Mutating a minibinder against cob(I)alamin adenosyltransferase

The target is cob(I)alamin adenosyltransferase from Bacillota.

Target sequence: MDEEGLFCDFEILSDGISSYFGLSLAIARDRAYPDDICNILEWLAEMSLHVNGSLRGKLAVEQKDLDRLYEIYYFYKDKIHVEGFTLPVGSYLSCHLNVLRYKTKELVRLLHKIDQQQEKVPKILFSFTNLLANFLYVLSCYINFLDRMENKPFISKSYR

Starting binder sequence: GLTAEEFVEELIKELFLYGVLTEEEKKKIIEAYNKYSKDGKVSEEGFDKLAKALHNIMMLDMSDMSILFQIVNR

Predicted starting complex, target first:
Amino acid sequence: MDEEGLFCDFEILSDGISSYFGLSLAIARDRAYPDDICNILEWLAEMSLHVNGSLRGKLAVEQKDLDRLYEIYYFYKDKIHVEGFTLPVGSYLSCHLNVLRYKTKELVRLLHKIDQQQEKVPKILFSFTNLLANFLYVLSCYINFLDRMENKPFISKSYR
Amino acid sequence: GLTAEEFVEELIKELFLYGVLTEEEKKKIIEAYNKYSKDGKVSEEGFDKLAKALHNIMMLDMSDMSILFQIVNR
């Protein structure tokens, strides 16, 4: 495995995630979503660039950032009423947030590969990126509620 | 089969949850595993209930479902 290749892959993906937050912010503003949603999307675009630089540069994700993400995660989690797994369908912004969730899961897996194969990844990066993926799912559900779209349940036939 | 504590350890390992779960979340996961397992084994019906419980505790998604299935069938 090319050592610089995994770092480059991580940096390209996290940069891409920041850009997708930028796109989600543009969608949110164009469709007049509440200011708190827009402010969160802009903050996460910034945090994605801090994650981007934290492996080969100075660690730029701090406990206060993680605390803030936990605060907004639980705030929105308390507002959704979803039991079990859901299909990633609904409004345009909600679907985009689910794509971001998927990309964030890929980022976590890259961090794991780097941690196993090259050098120890700071635990706060695992905490932040894992929570970010969970938050994006929650927010996607909340956006569907705002847009009066159903969070349709999914029942697996393969895992029973 | 796995003890509940072993189950939590395997979840953290396989789902990359290092430093993510609170002690309260771990307790809820232990309670769910104990409720829906028998003698360290999880039936087909038990798995559906366990998976729903874990989704509600820690927001698992479909990419996590296959890993959960592997863990409980060890």

All structures and binding changes described here are computed predictions, and none has been observed in an experiment.

Trial 1 changes the binder's Ala51 to Gly, Asp64 to Asn and Phe69 to Leu. On the target, Ala51 grazes Phe85, Asp64 forms a salt bridge with Lys105, and Phe69 rests against Tyr159. The predicted effect is a tighter hold, and this becomes the best design so far. Gly51 still grazes Phe85, Asn64 gives up the salt bridge, and Leu69 has no lasting contact. Elsewhere, binder Lys52 gains target Gly84, and binder Met62 gains Ser156 and Tyr159. The binder may settle differently, but no single mutation can be credited.

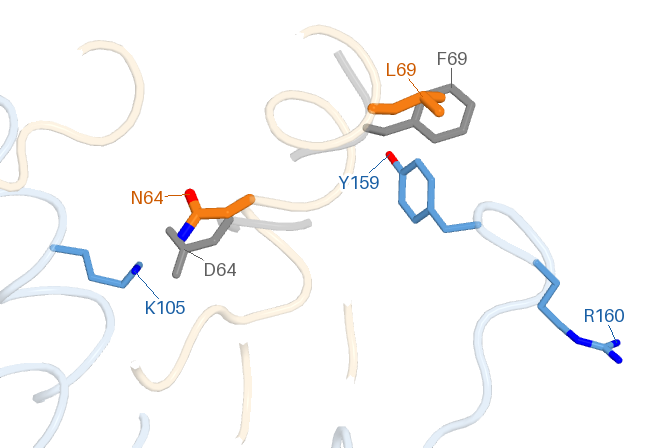
Phe69 to Leu and Asp64 to Asn near target Lys105, Tyr159 and Arg160, with old side chains gray, new ones orange and target residues blue. Only one of the repeated predictions is pictured each time, with dashes for its possible hydrogen bonds; the text follows the consensus of the predictions, so the two can differ.

Trial 2 changes Lys52 to His and His55 to Trp, both in the binder's third helix. Both old residues touch target Gly84, and His55 also lies against Phe85 and Tyr137, hydrogen bonding to Tyr137 and the Gly84 backbone. For this pair, predicted binding is far lower, and neither is kept. No reliable bound arrangement emerges. Tryptophan may be unable to reproduce the smaller histidine ring's hydrogen bonds.

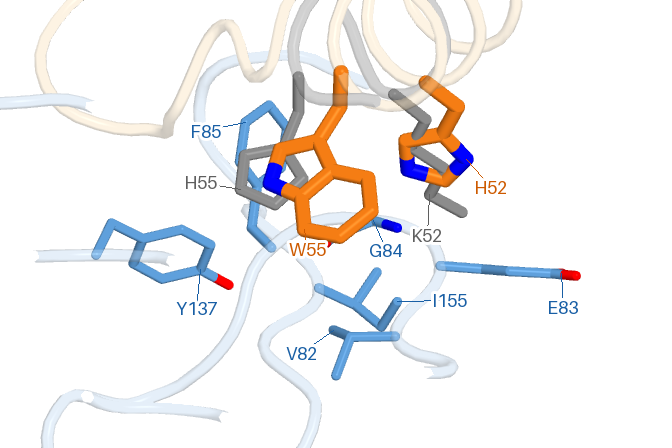
His55 to Trp and Lys52 to His near target Gly84, Phe85 and Tyr137.

Trial 3 changes Tyr18 to Ser, His55 to Asn and Met59 to Gln. Tyr18 brushes target Lys123, Phe126 and Ser127, His55 bridges Gly84 and Tyr137, and Met59 nestles among Tyr73, Asn134, Tyr137 and Val138. In brief, the prediction is much worse, and the set is discarded. The complex cannot be modelled with confidence. Two rings are removed and a polar amide enters a largely hydrophobic site, any of which could be costly.

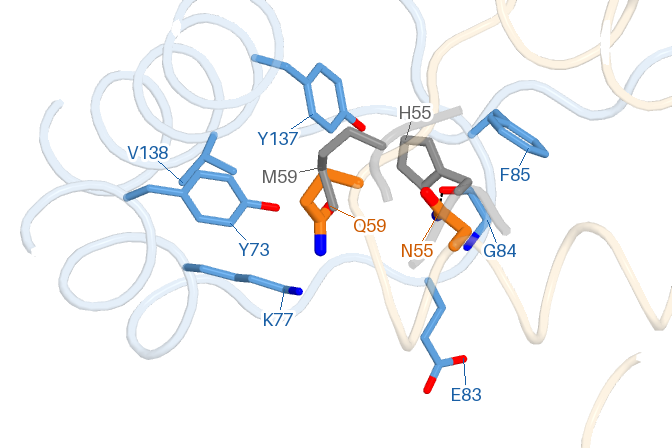
Met59 to Gln and His55 to Asn near target Tyr73, Gly84, Phe85, Tyr137 and Val138.

Trial 4 changes Ser63 to Tyr and Ser66 to Trp in the binder's fourth helix. The serines only skim target Lys105 and Tyr159, respectively. Introducing the rings is predicted to lower binding sharply, so the serines stay. The binder finds no dependable placement, perhaps because light contact here does not mean there is room for bulk.

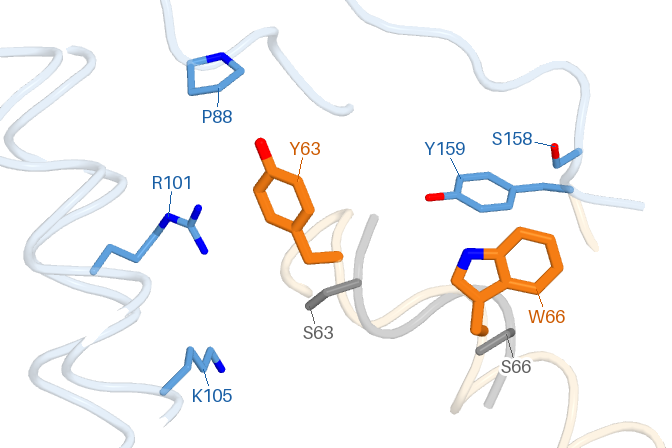
Ser63 to Tyr and Ser66 to Trp near target Arg101, Lys105 and Tyr159.

Trial 5 changes Asn56 to Gln, Leu60 to Phe and Met62 to Leu. Asn56 touches target Glu83 and hydrogen bonds to the Gly84 backbone, Leu60 grazes Phe85, and Met62 contacts Phe85, Phe154, Ser156 and Tyr159. With these mutations, the modelled interaction is essentially undisturbed, and they are not adopted. Gln56 makes a backbone hydrogen bond to Lys77 instead, Phe60 sits more fully against Phe85, and Leu62 retains only Phe85 and Phe154. Gains and losses may cancel.

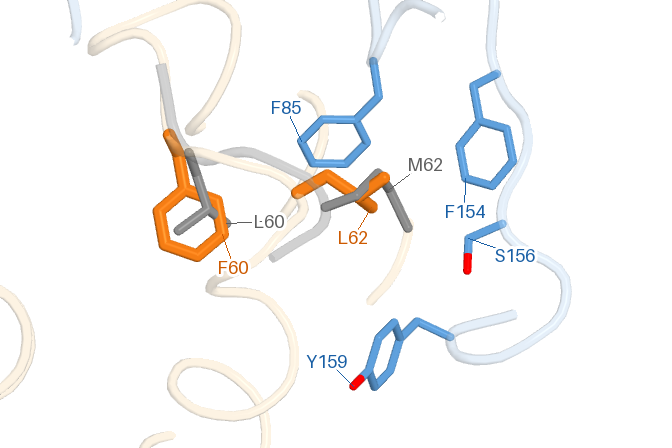
Met62 to Leu and Leu60 to Phe near target Phe85, Phe154, Ser156 and Tyr159.

Trial 6 changes Leu17 to Lys and Gly19 to Ile in the loop after the binder's first helix. Leu17 makes slight contact with target Asn130, and Gly19 with Tyr70 and Ser127. The predicted hold becomes far tighter, making this the best design so far. Lys17 lies along His112 and Phe126, forms a salt bridge with Asp115, and hydrogen bonds through its backbone to Asn130. Ile19 covers Asn130 and Leu131. Binder Phe16 loses its His112 and Asn130 contacts, while binder Tyr18 settles onto Ser127. A matched charge and added hydrophobic surface probably anchor the loop, though their shares cannot be separated.

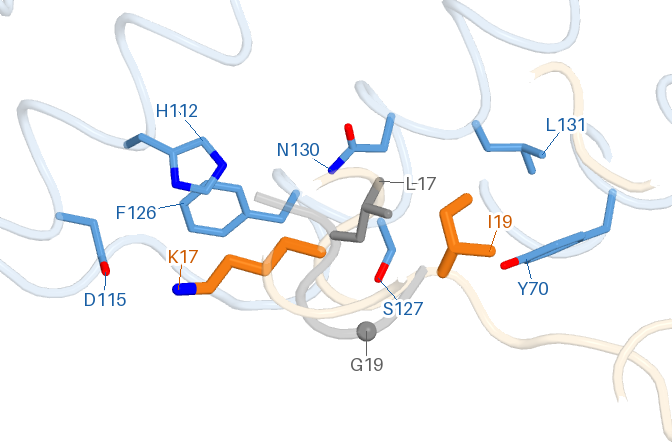
Leu17 to Lys and Gly19 to Ile near target His112, Asp115, Phe126, Asn130 and Leu131.

Trial 7 changes Tyr18 to Thr and Met62 to Arg. Tyr18 now lies against target Lys123, Phe126 and Ser127, with a backbone hydrogen bond to Ser127, while Met62 occupies the patch around Phe85 and Phe154. For these mutations, computed binding is much lower, and both are dropped. No trustworthy complex results. Threonine offers less surface than tyrosine, and arginine may be hard to bury where methionine or leucine fits.

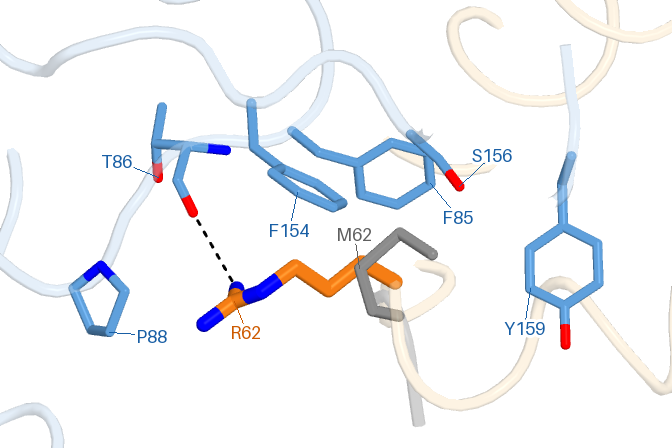
Met62 to Arg near target Phe85, Phe154, Ser156 and Tyr159.

Trial 8 changes Ile19 to Met and Met62 to Leu. Ile19 covers target Asn130 and Leu131, and Met62 spans Phe85, Phe154, Ser156 and Tyr159. In a word, the prediction is neutral, and the best design so far stands. Met19 keeps both partners, while Leu62 again keeps only the two phenylalanines. Both sites seem to tolerate another hydrophobic side chain of similar size.

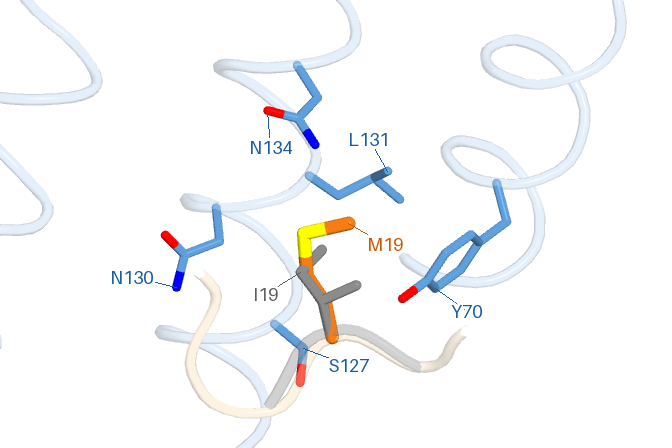
Ile19 to Met near target Asn130 and Leu131.

Trial 9 changes Thr22 to Arg and Asn64 back to Asp. Thr22 rests on target Tyr74, and Asn64 brushes Lys105. Introducing this pair is expected to raise binding, and it becomes the best design so far. Arg22 stays on Tyr74, Asp64 restores the salt bridge to Lys105, and binder Asp61 packs against that lysine too. The charge pairing plausibly helps, which suggests that trial 1 improved despite losing it. Arginine's long side chain may also suit the tyrosine ring.

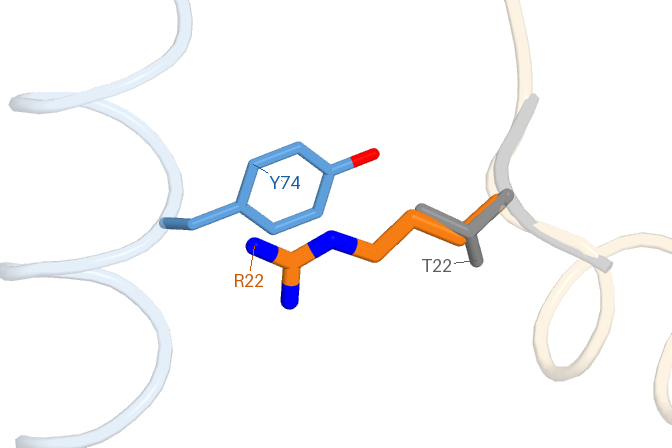
Thr22 to Arg beside target Tyr74.

Trial 10 changes Tyr18 to Gln and Arg22 back to Thr. Tyr18 contacts target Lys123, Phe126 and Ser127, and Arg22 contacts Tyr74. Due to these mutations, the predicted interaction is severely undermined, and they are set aside. Gln18 has no stable partner, Thr22 merely grazes Tyr74, and binder Lys17 loses Phe126 and its hydrogen bond to Asn130. Since Thr22 served in earlier designs, the missing ring is the likelier main cause.

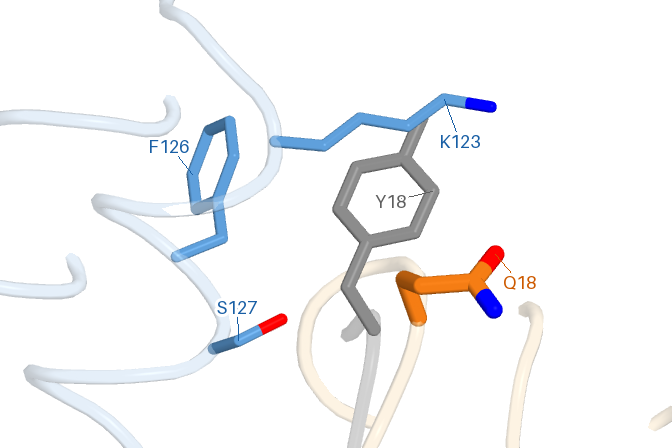
Tyr18 to Gln near target Lys123, Phe126 and Ser127.

Trial 11 changes Lys52 to Phe and His55 to Val. Both old residues lie against target Gly84 and Phe85, and His55 hydrogen bonds to Gly84 and Tyr137. The modelled hold is far looser, so neither is retained. Phe52 touches Glu83 and Gly84. Val55 keeps Gly84 and Phe85 but loses Tyr137 and both hydrogen bonds, and the distant binder Lys17 parts from Asp115. Hydrophobic contact apparently cannot replace histidine's combination of ring shape and polar atoms, although Phe52 may share the blame.

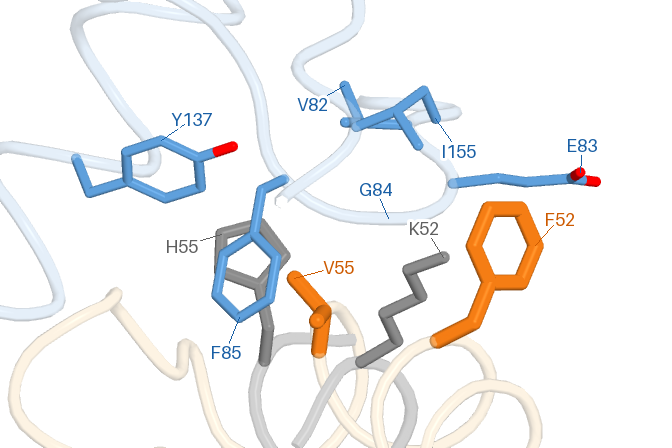
His55 to Val and Lys52 to Phe near target Glu83, Gly84, Phe85 and Tyr137.

Trial 12 changes Leu15 to Lys and Ser63 to Asn. Leu15, in the binder's first helix, skims target Asn130, and Ser63 skims Lys105. For this pair, predicted binding is lower, and it is not carried forward. Lys15 makes no consistent contact, and Asn63 remains marginal. Binder Phe16 loses Asn134, and binder Lys17 loses His112 and Asp115. The cost seems to come from a shifted loop, which the mutated residues' own contacts do not explain.

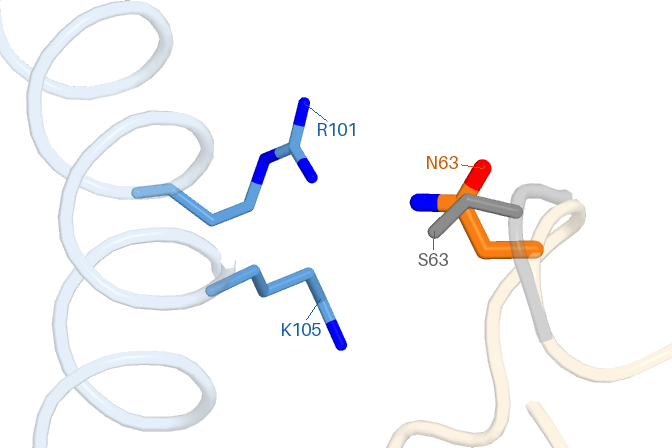
Ser63 to Asn near target Arg101 and Lys105.

Trial 13 changes Lys17 to Arg, Met59 to Phe and Ser66 to Tyr. Lys17 engages target His112, Asp115, Phe126 and Asn130, Met59 fills the site beside Tyr73 and Tyr137, and Ser66 grazes Tyr159. Summed up, the prediction is far worse, and all three are rejected. Phe59 gains Lys77 and Ile80 but loses Asn134, and Tyr66 leans on Tyr159. Arg17 retains only a glancing contact with His112. The new rings may displace the binder, or arginine may fit poorly despite its matching charge.

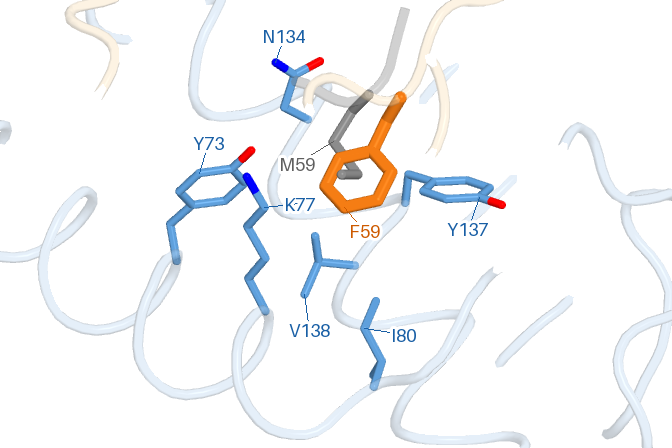
Met59 to Phe near target Tyr73, Lys77, Ile80, Tyr137 and Val138.

Trial 14 changes Leu15 to Asn, Lys17 to Thr and Phe47 to Lys. Leu15 brushes target Asn130, Lys17 pairs with Asp115 across His112 and Phe126, and Phe47, in the binder's third helix, rests on Tyr159. Introducing these is predicted to lower binding greatly, and none is kept. Asn15 and Thr17 only graze His112 and Asn130, and Lys47 has no lasting partner. Losing both a salt bridge and an aromatic contact probably weakens two separate parts of the interface.

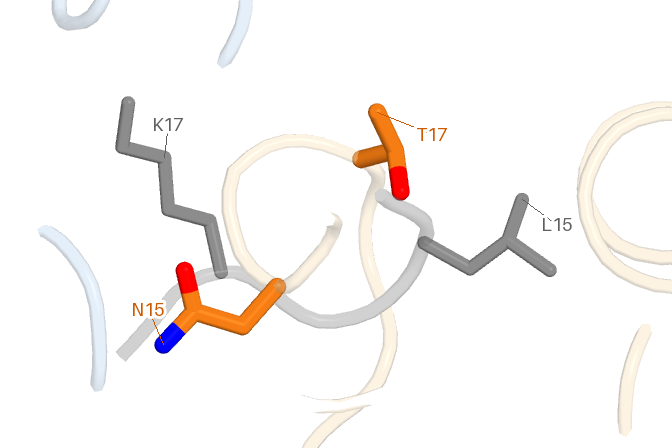
Lys17 to Thr and Leu15 to Asn, with the old binder laid onto the new pose and no target residue close enough to be drawn.

Trial 15 changes Tyr18 to Pro and Glu25 to Asp. Tyr18 covers target Lys123, Phe126 and Ser127. Glu25, in the binder's second helix, packs against and hydrogen bonds to Tyr74 and forms a salt bridge with Lys77. Due to this pair, the computed interaction is badly weakened, and the best design so far is unchanged. Pro18 touches only Phe126, and Asp25 keeps only the hydrogen bond. Binder Lys17 leaves Asp115 and approaches the like-charged Lys105. Proline probably reshapes the loop, while aspartate seems too short to reach Lys77.

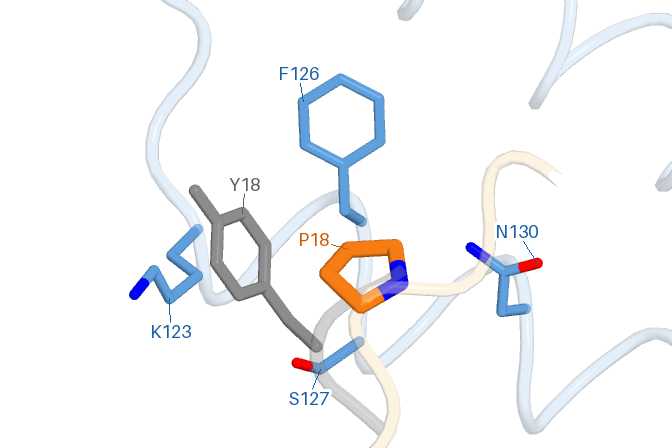
Tyr18 to Pro near target Lys123, Phe126, Ser127 and Asn130.

Trial 16 changes Phe16 to His, Asp48 to Lys and Asn56 to Tyr. Phe16 rests on target Asn134, Asp48 on Tyr159 and Arg160, and Asn56 on Glu83, with a hydrogen bond to Gly84. The predicted hold is much looser, and the mutations are discarded. His16 has no persistent contact, Lys48 only brushes its former partners, and binder Lys17 loses its salt bridge. Tyr56 makes a backbone hydrogen bond to Lys77, as the tolerated Gln56 did, so that switch alone is an unlikely cause. A loosened loop and repulsion between Lys48 and Arg160 may matter more.

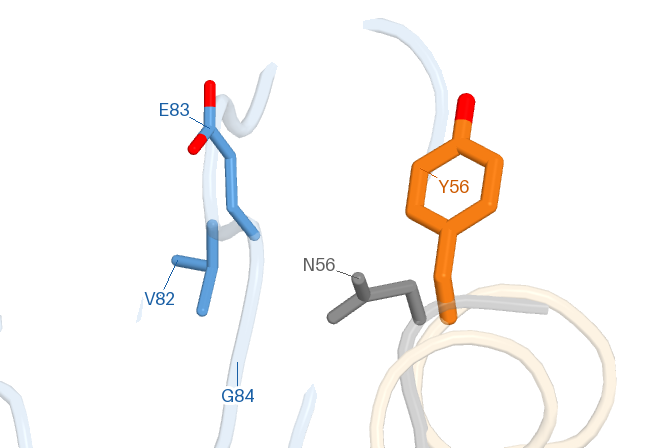
Asn56 to Tyr near target Val82, Glu83 and Gly84.

Trial 17 changes Glu25 to Lys and Asn56 to Pro. Glu25 engages target Tyr74 and Lys77, and Asn56 engages Glu83 and Gly84. For these mutations, expected binding is far lower, and neither is adopted. No credible bound structure is obtained. Lysine presumably repels Lys77, and proline may distort the helix that carries binder His55.

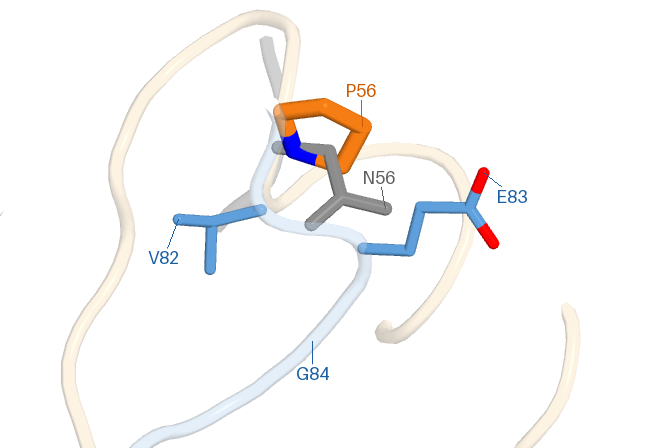
Asn56 to Pro near target Val82, Glu83 and Gly84.

The best design overall comes from trial 9. It carries Leu17 to Lys, Gly19 to Ile, Thr22 to Arg, Ala51 to Gly and Phe69 to Leu. It is predicted to bind far better than the starting design, and its interface is modelled with confidence.

Final binder sequence: GLTAEEFVEELIKELFKYIVLREEEKKKIIEAYNKYSKDGKVSEEGFDKLGKALHNIMMLDMSDMSILLQIVNR

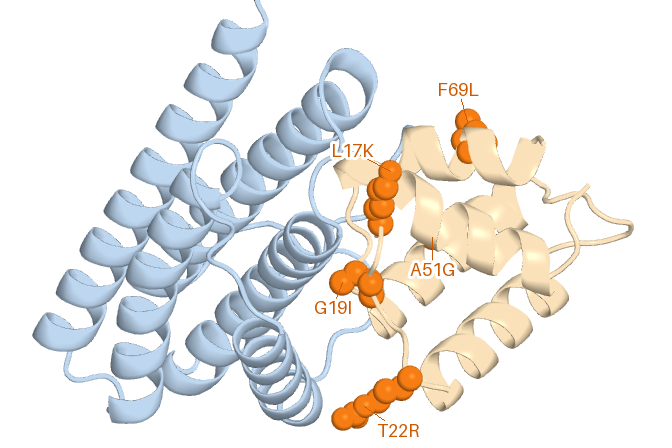
The final complex, with the target pale blue, the binder pale orange and side chains that differ from the start as orange spheres.

Because every trial combines mutations, the preferences at single positions are inferences. In the binder's first loop, the predictions favor Phe16 against target Asn134, lysine at 17 reaching Asp115, and tyrosine at 18 against Phe126 and Ser127. Position 19 takes a hydrophobic residue, isoleucine or methionine, over Leu131. Further along, they favor arginine at 22 on target Tyr74 and glutamate at 25 reaching Lys77.

In the binder's second half, the predictions favor histidine at 55 to link target Gly84 and Tyr137, methionine at 59 among Tyr73, Tyr137 and Val138, and methionine or leucine at 62 against Phe85 and Phe154. Binder Phe47 and Met65 cover target Tyr159, while aspartates at 61 and 64 complement the target's positive patch of Arg101 and Lys105.

The predictions disfavor designs that replace Lys17, Tyr18, His55 or Met59, put bulky rings at 63 or 66, introduce proline at 18 or 56, or place a positive charge at 25, 48 or 62.